# Mutating a minibinder against a putative pre-16S rRNA nuclease

The starting design is a 91-residue minibinder that lays three helices against a putative pre-16S rRNA nuclease from Berkelbacteria bacterium.

Target sequence: MSKLGLDIGEKRVGVAVNPTGELILELPTINYQSLAGLIEQLGLLVDEYRINQIVVGRPRAGGQLAAMLPSLVEKLNGVELIQLNESLTTKEAERQLSAEGRPGDSDARAAKIILEQYLNTQLHD

Starting binder: MSAEEIELARRFYERGYAADGPPGEFRPSPEQVEWIARSKVRVLRRMRAAGASREERAEQAEQMLENAREHQGVDPEQLEEIRRRLEEALQ

Predicted structure:
Amino acid sequence: MSKLGLDIGEKRVGVAVNPTGELILELPTINYQSLAGLIEQLGLLVDEYRINQIVVGRPRAGGQLAAMLPSLVEKLNGVELIQLNESLTTKEAERQLSAEGRPGDSDARAAKIILEQYLNTQLHD
Amino acid sequence: MSAEEIELARRFYERGYAADGPPGEFRPSPEQVEWIARSKVRVLRRMRAAGASREERAEQAEQMLENAREHQGVDPEQLEEIRRRLEEALQ
């Protein structure tokens, strides 16, 4: 039932969680120096929220995301990893935070947008 | 995951990241479809081992089928085979 949205960057991962229904919570951005460290932190979130799906965006360059995904699949074996077929989320995240009149974590907002896009593909009509 | 499965997954995500088209237009190889099916069954079995109800697992299975079609490029003929395997895993 629970889903985790990730906006994976070179040094930072934006994180959002859909624990139930349509509720999406932005979580603290993960700063990481190694893939092993990132996987450990993601494993803690998977356990805490009982995550069964991880949703990732489609990065523009693709190189870093593609290089990391096999390790995520291997080490988080028991969670379905879904790569969205379209996501242009950084500009929209910055736009939303600006419209709200507050500084915010654009990485976490991008992760929330990724989950919203995914949930929309699950909801017809 | 075996080293072969890891390499299949890497190639799948690299090809699914086609710069000039949505991933839904990409068609996975037969080996990649088999890996996709096994990965989904593995998730359902872990959910059962963790105590998820049949209803919760069935809902996940339906989401997995939609993901195979919408995001993983699985065609209708292969999707029916994945459905059958997921239904068996719900037992």

The helices gather around the target strand running from E80 to Q83. Helix 1 also reaches target A66 and P70, helix 2 meets the target loop around G78, and helix 3 lies against target Y118, T121 and Q122.

All structures and outcomes here come from computation, not from an assay. Each candidate mutates the incumbent, the best binder design so far.

## Candidate 1: G16→A and E66→K

Binder G16 grazes target Q83, and binder E66 grazes target T121 and Q122. The pair of mutations seems to diminish predicted affinity sharply. No reliable pose emerges, and such faint original contacts do not explain the loss.

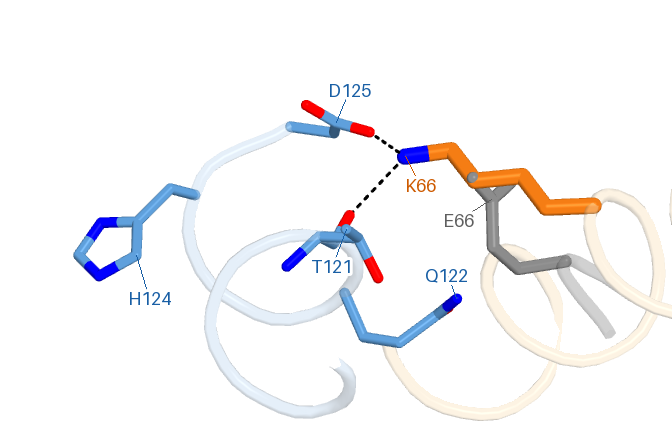
E66→K near target T121, Q122 and D125, with the old side chain gray, the new one orange and target residues blue. Dashes in these pictures mark polar contacts in a single prediction; the discussion ignores those that don't recur across predictions.

## Candidate 2: R42→K and R46→I

These helix 2 arginines rest on target N77 and G78, respectively. The mutations are expected to weaken the complex greatly. The binder's placement becomes uncertain, perhaps because this loop suits arginine's reach and hydrogen bonding at one or both positions.

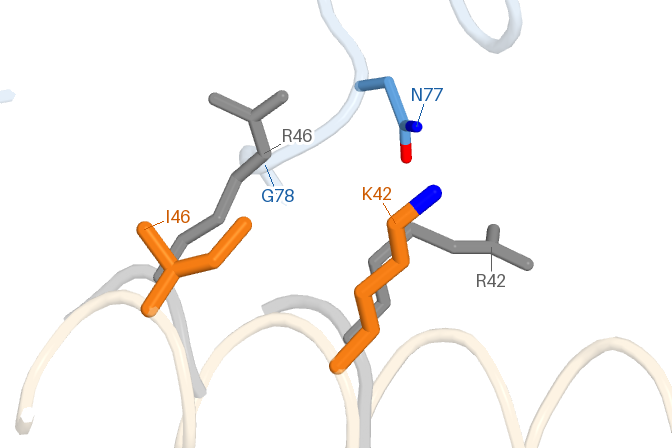
R42→K and R46→I, overlaid on the incumbent's pose beside target N77 and G78.

## Candidate 3: R10→M and K40→E

Binder R10 lies against target P70, while binder K40 forms a salt bridge with target E80. The modelled interaction loses much of its strength, and docking is unresolved. Repulsion between the new glutamate and target E80 is plausible, though R10→M may contribute.

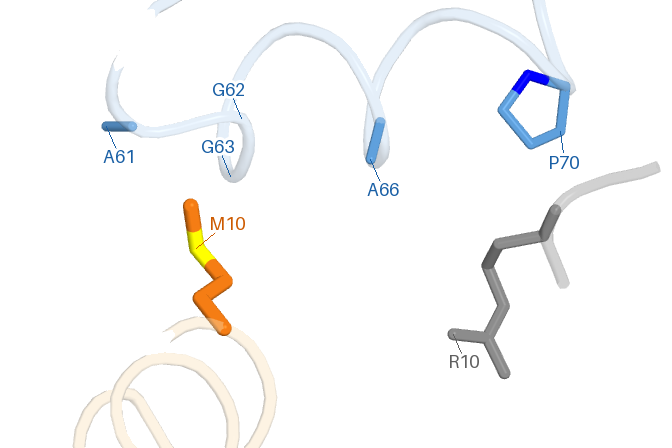
R10→M, overlaid on the incumbent's pose near target A66 and P70.

## Candidate 4: Y13→I and E66→H

Binder Y13 touches target L69, L81 and Q83 and hydrogen bonds to the L81 backbone. Binder E66 skims target T121 and Q122. For this variant, predicted affinity falls.

The isoleucine contacts target A66, A67 and P70 instead, while the histidine bonds to the target T121 backbone and touches L123. Elsewhere, binder N67 loses target E80 and I82. Isoleucine lacks tyrosine's reach and hydroxyl, which may loosen the hold on the strand.

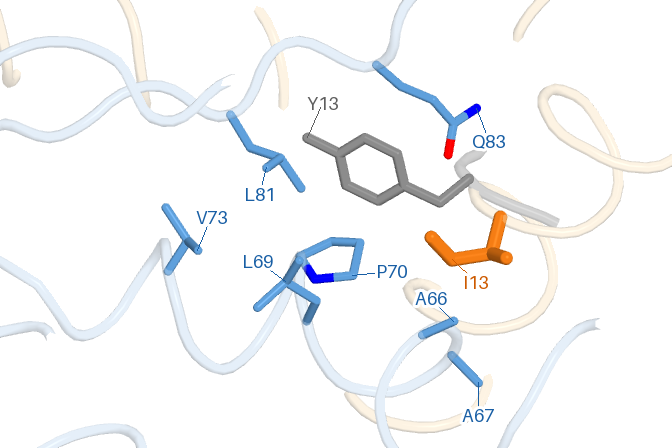
Y13→I among target A66, A67, P70 and L81.

## Candidate 5: S39→N and E66→R

Binder S39, in helix 2, has no steady partner, and E66 only brushes target T121 and Q122. The computed verdict on binding is an improvement, and both mutations enter the incumbent.

The arginine hydrogen bonds to target Q122, while the asparagine grazes target V79 and E80. Binder R46 also gains a bond to the target I51 backbone. A long hydrogen bond donor probably suits position 66, although neither mutation is tested alone.

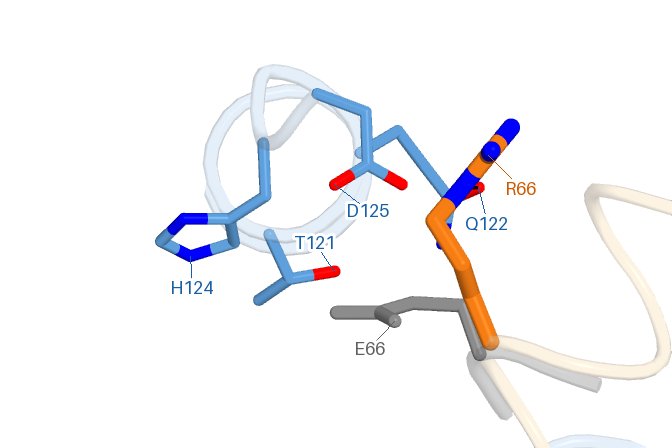
E66→R beside target T121, Q122 and D125.

## Candidate 6: Q63→E and Q72→R

Binder Q63 lightly touches target K3, Q53 and Q122, and binder Q72 skims target E80 to I82. With these mutations, predicted binding comes out far weaker than the incumbent's. No dependable pose shows which new charge, if either, is responsible.

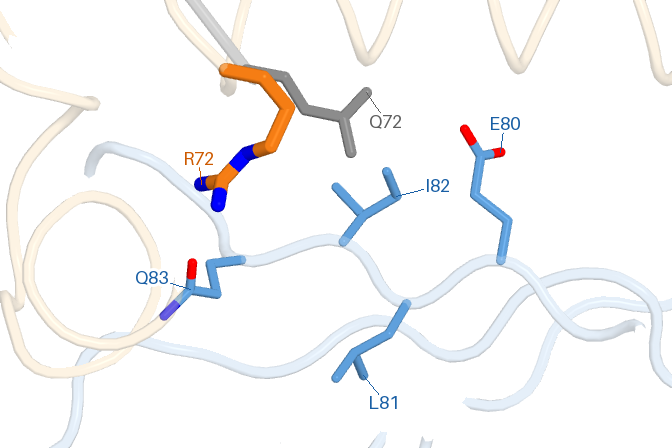
Q72→R, overlaid on the incumbent's pose along target E80 to Q83.

## Candidate 7: Y17→D and H71→K

Binder Y17 nestles among target P59, L65, A66, L69 and Q83. Binder H71 contacts target I82 and hydrogen bonds to target T121. Replacing both seems to cut predicted affinity steeply, leaving the pose uncertain. Charged side chains probably substitute poorly for rings on these partly nonpolar surfaces.

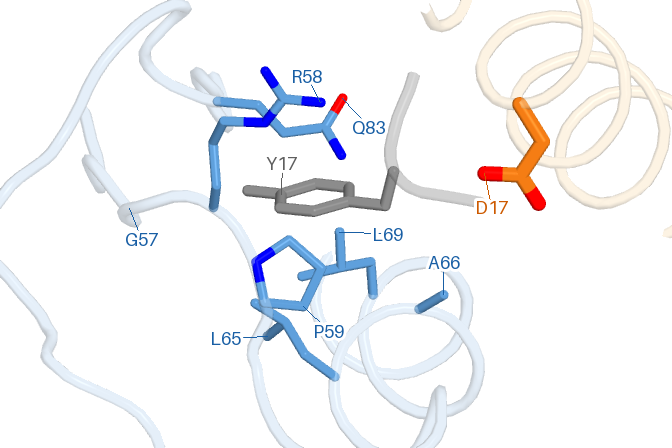
Y17→D, overlaid on the incumbent's pose near target P59, L65, A66 and L69.

## Candidate 8: E70→L

Binder E70 hydrogen bonds through its backbone to target N85. Leucine is expected to leave the strength of the complex about unchanged, so the incumbent keeps glutamate.

The backbone bond survives, and leucine adds contact with target T121. Other contacts come and go: binder H71 gains target L84, while binder M64 loses target E80. The position may be tolerant because its bond needs no particular side chain.

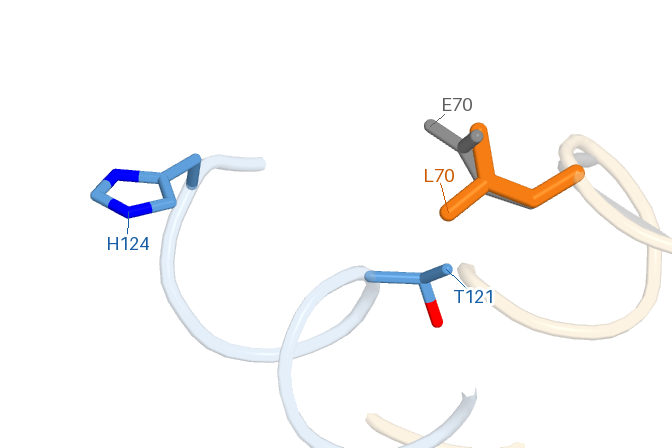
E70→L beside target T121 and H124.

## Candidate 9: Y17→W and R46→E

Binder Y17 occupies the patch around target P59 and A66, while binder R46 bonds to the target I51 backbone and rests on G78. The modelled interaction loses considerable strength against the incumbent, with no settled pose. Tryptophan may be too bulky, and glutamate cannot donate arginine's hydrogen bond. Either could account for the result.

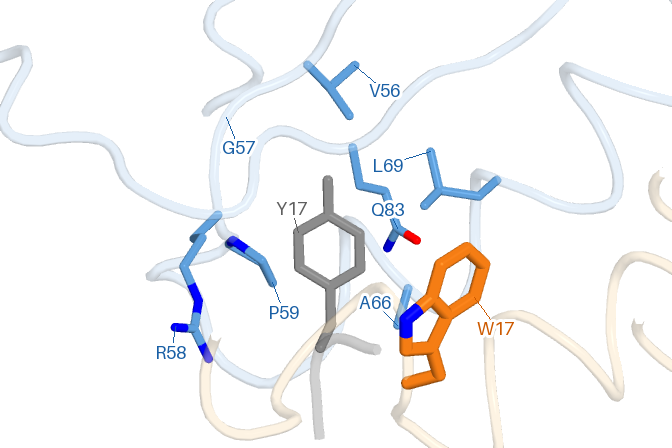
Y17→W, overlaid on the incumbent's pose near target R58, P59 and A66.

## Candidate 10: I6→A and Q63→M

Binder I6 leans on target E74, and binder Q63 scarcely reaches target K3, Q53 and Q122. Predicted affinity rises, making this variant the incumbent.

The alanine has no steady contact, but methionine settles against target K3 and Q53. Hydrogen bonds also appear from the binder G16 backbone to target R58 and from binder Y17 to the target A66 backbone. Methionine plausibly fits the hydrocarbon portions of its polar neighbours, though the alanine could also help.

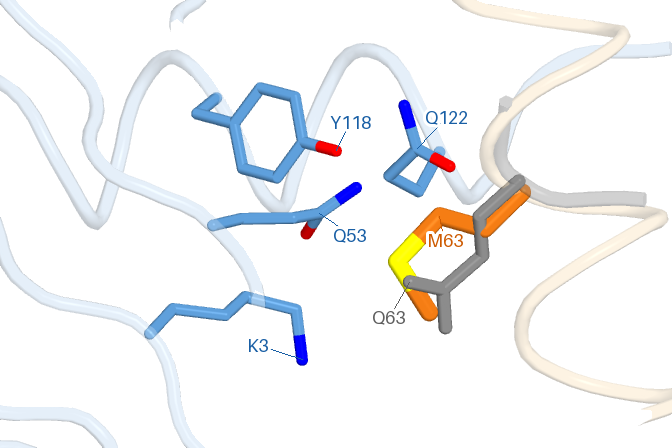
Q63→M among target K3, Q53, Y118 and Q122.

## Candidate 11: E56→Q and N67→A

Binder E56 grazes target M1. Binder N67 hydrogen bonds to target E80, Y118 and Q122 and touches I82. The computed binding verdict is much worse, and the pose is unreliable. Alanine's inability to maintain that polar network is the likelier cause.

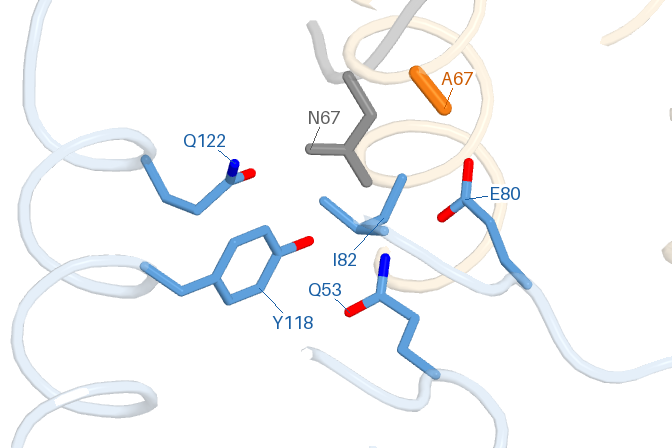
N67→A, overlaid on the incumbent's pose among target E80, I82, Y118 and Q122.

## Candidate 12: N39→A and Q60→R

Binder N39 brushes target G78 to E80, and binder Q60 brushes target M1, N52 and Q53. With both mutated, modelled binding comes out far weaker. No clear placement results. Arginine might crowd the target's N-terminal region, but losing the asparagine could matter too.

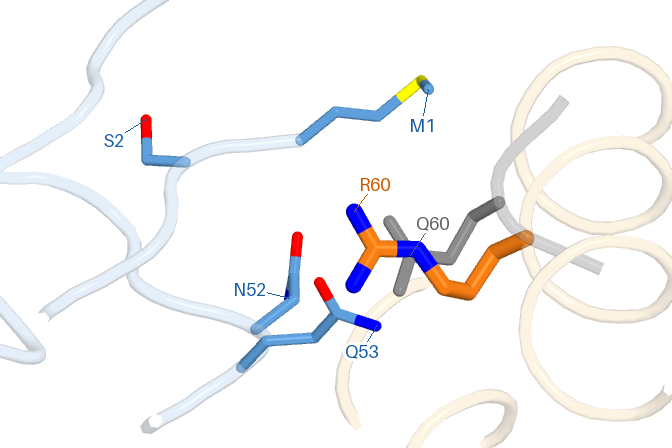
Q60→R beside target M1, S2, N52 and Q53.

## Candidate 13: Y13→L and Y17→K

Binder Y13 contacts target L69, V73 and L81, and binder Y17 contacts target P59, L65 and A66. Both hydrogen bond to the target backbone. The mutations seem to diminish predicted affinity severely, and docking becomes uncertain. The replacements probably cannot reproduce tyrosine's combination of a flat ring and a polar tip.

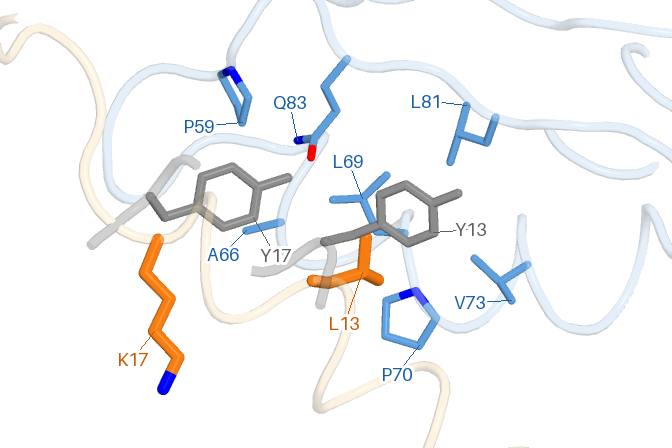
Y13→L and Y17→K, overlaid on the incumbent's pose near target P59, A66, V73 and L81.

## Candidate 14: A19→N and R46→A

Binder A19, in a loop, just reaches target R58, while binder R46 holds the target I51 backbone and touches G78. The pair is expected to weaken the complex markedly, and no trustworthy pose remains. Isoleucine, glutamate and alanine at position 46 all accompany large losses, suggesting that arginine matters, although each comes with a second mutation.

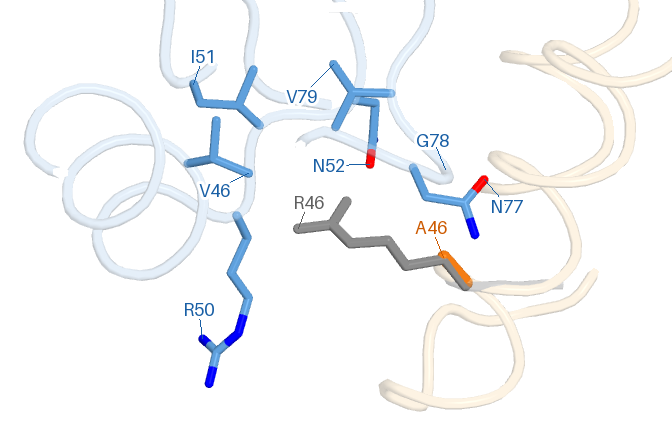
R46→A, overlaid on the incumbent's pose near target I51 and G78.

## Candidate 15: M47→R and Q60→R

Binder M47 sits against target M1 and N52, and binder Q60 skims those residues and target Q53. The computed interaction loses a great deal of strength, without a defined pose. Two arginines facing one patch may crowd or repel each other. Q60→R, shared with candidate 12, is a suspect but is not isolated.

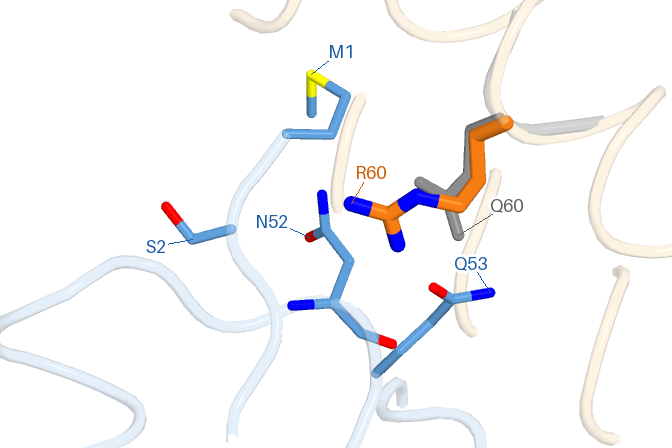
Q60→R, overlaid on the incumbent's pose near target M1, N52 and Q53.

## Candidate 16: R42→D

In the incumbent, R42 makes only glancing contact with target N77 and G78. For the aspartate variant, predicted affinity falls sharply and the pose is unresolved. Those light contacts do not explain so large an effect, though added negative charge might be unfavorable on a helix facing target E80.

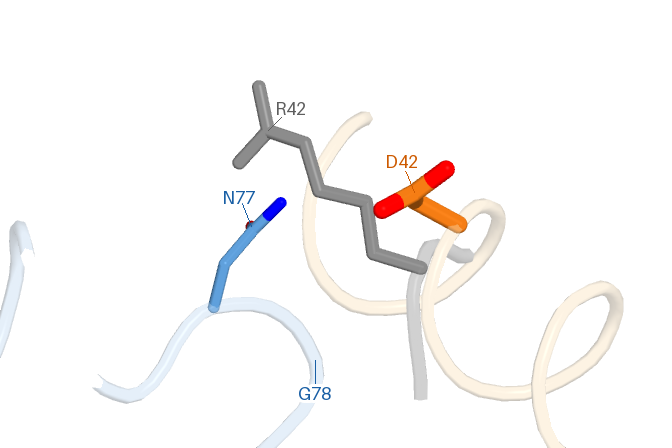
R42→D, overlaid on the incumbent's pose beside target N77 and G78.

## Candidate 17: Q60→N

Binder Q60 only skirts target M1, N52 and Q53. The predicted verdict is improved binding, and asparagine is carried forward.

It rests on target M1 and hydrogen bonds to target Q53. Binder M63 gains target Y118, and the binder A50 backbone bonds to target R50, while binder Y17 loses its bond to target A66. Shortening the side chain by one carbon probably positions the same amide better.

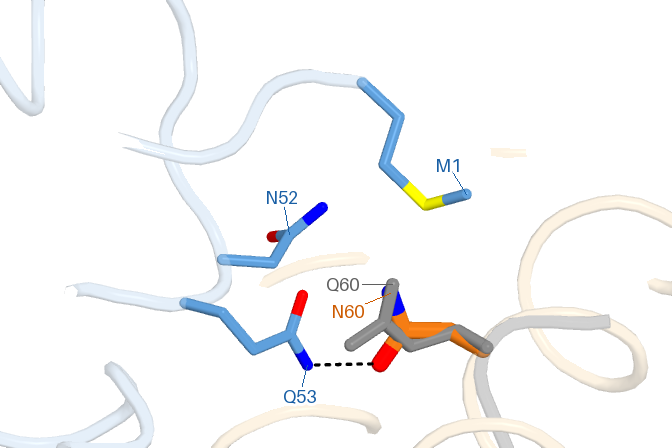
Q60→N beside target M1, N52 and Q53.

## The final design

Candidate 17 is the overall best, carrying I6→A, S39→N, Q60→N, Q63→M and E66→R. Its interface is confidently modelled, and it is predicted to bind far better than the start.

Final binder: MSAEEAELARRFYERGYAADGPPGEFRPSPEQVEWIARNKVRVLRRMRAAGASREERAENAEMMLRNAREHQGVDPEQLEEIRRRLEEALQ

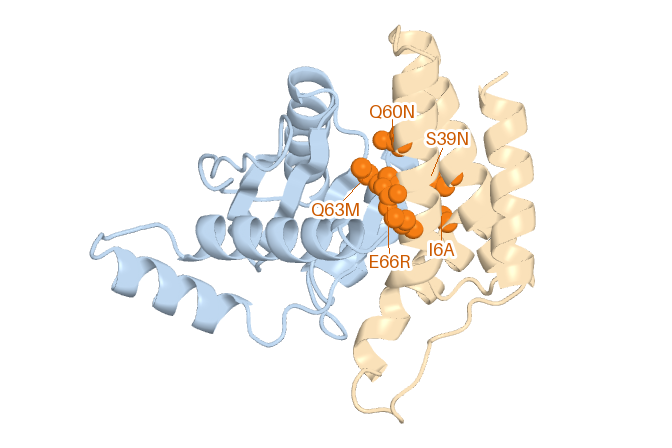
The final complex, with the target pale blue, the binder pale orange and the mutated side chains as orange spheres.

## What this target wants from a binder

On helix 1, the predictions favor tyrosines at 13 and 17. The first covers target V73 and bonds to the L81 backbone, and the second covers target P59 and A66.

On helix 2, they favor long, positive side chains: lysine at 40 for target E80, arginine at 42 for target N77, and arginine at 46 for the target I51 backbone. Methionine at 47 adds packing against target M1 and N52.

On helix 3, they favor a short amide at 60 and methionine at 63 around target Q53, and arginine at 66 for target Q122. Asparagine at 67 links target E80, Y118 and Q122, and histidine at 71 meets target I82 and T121. Position 70 accepts glutamate or leucine.

The predictions argue most directly against aspartate at 42. Less certainly, because these mutations come in pairs, they disfavor acidic residues at 40 or 63, arginine at 47 or 60, and replacing binder Y13, Y17, R46, N67 or H71.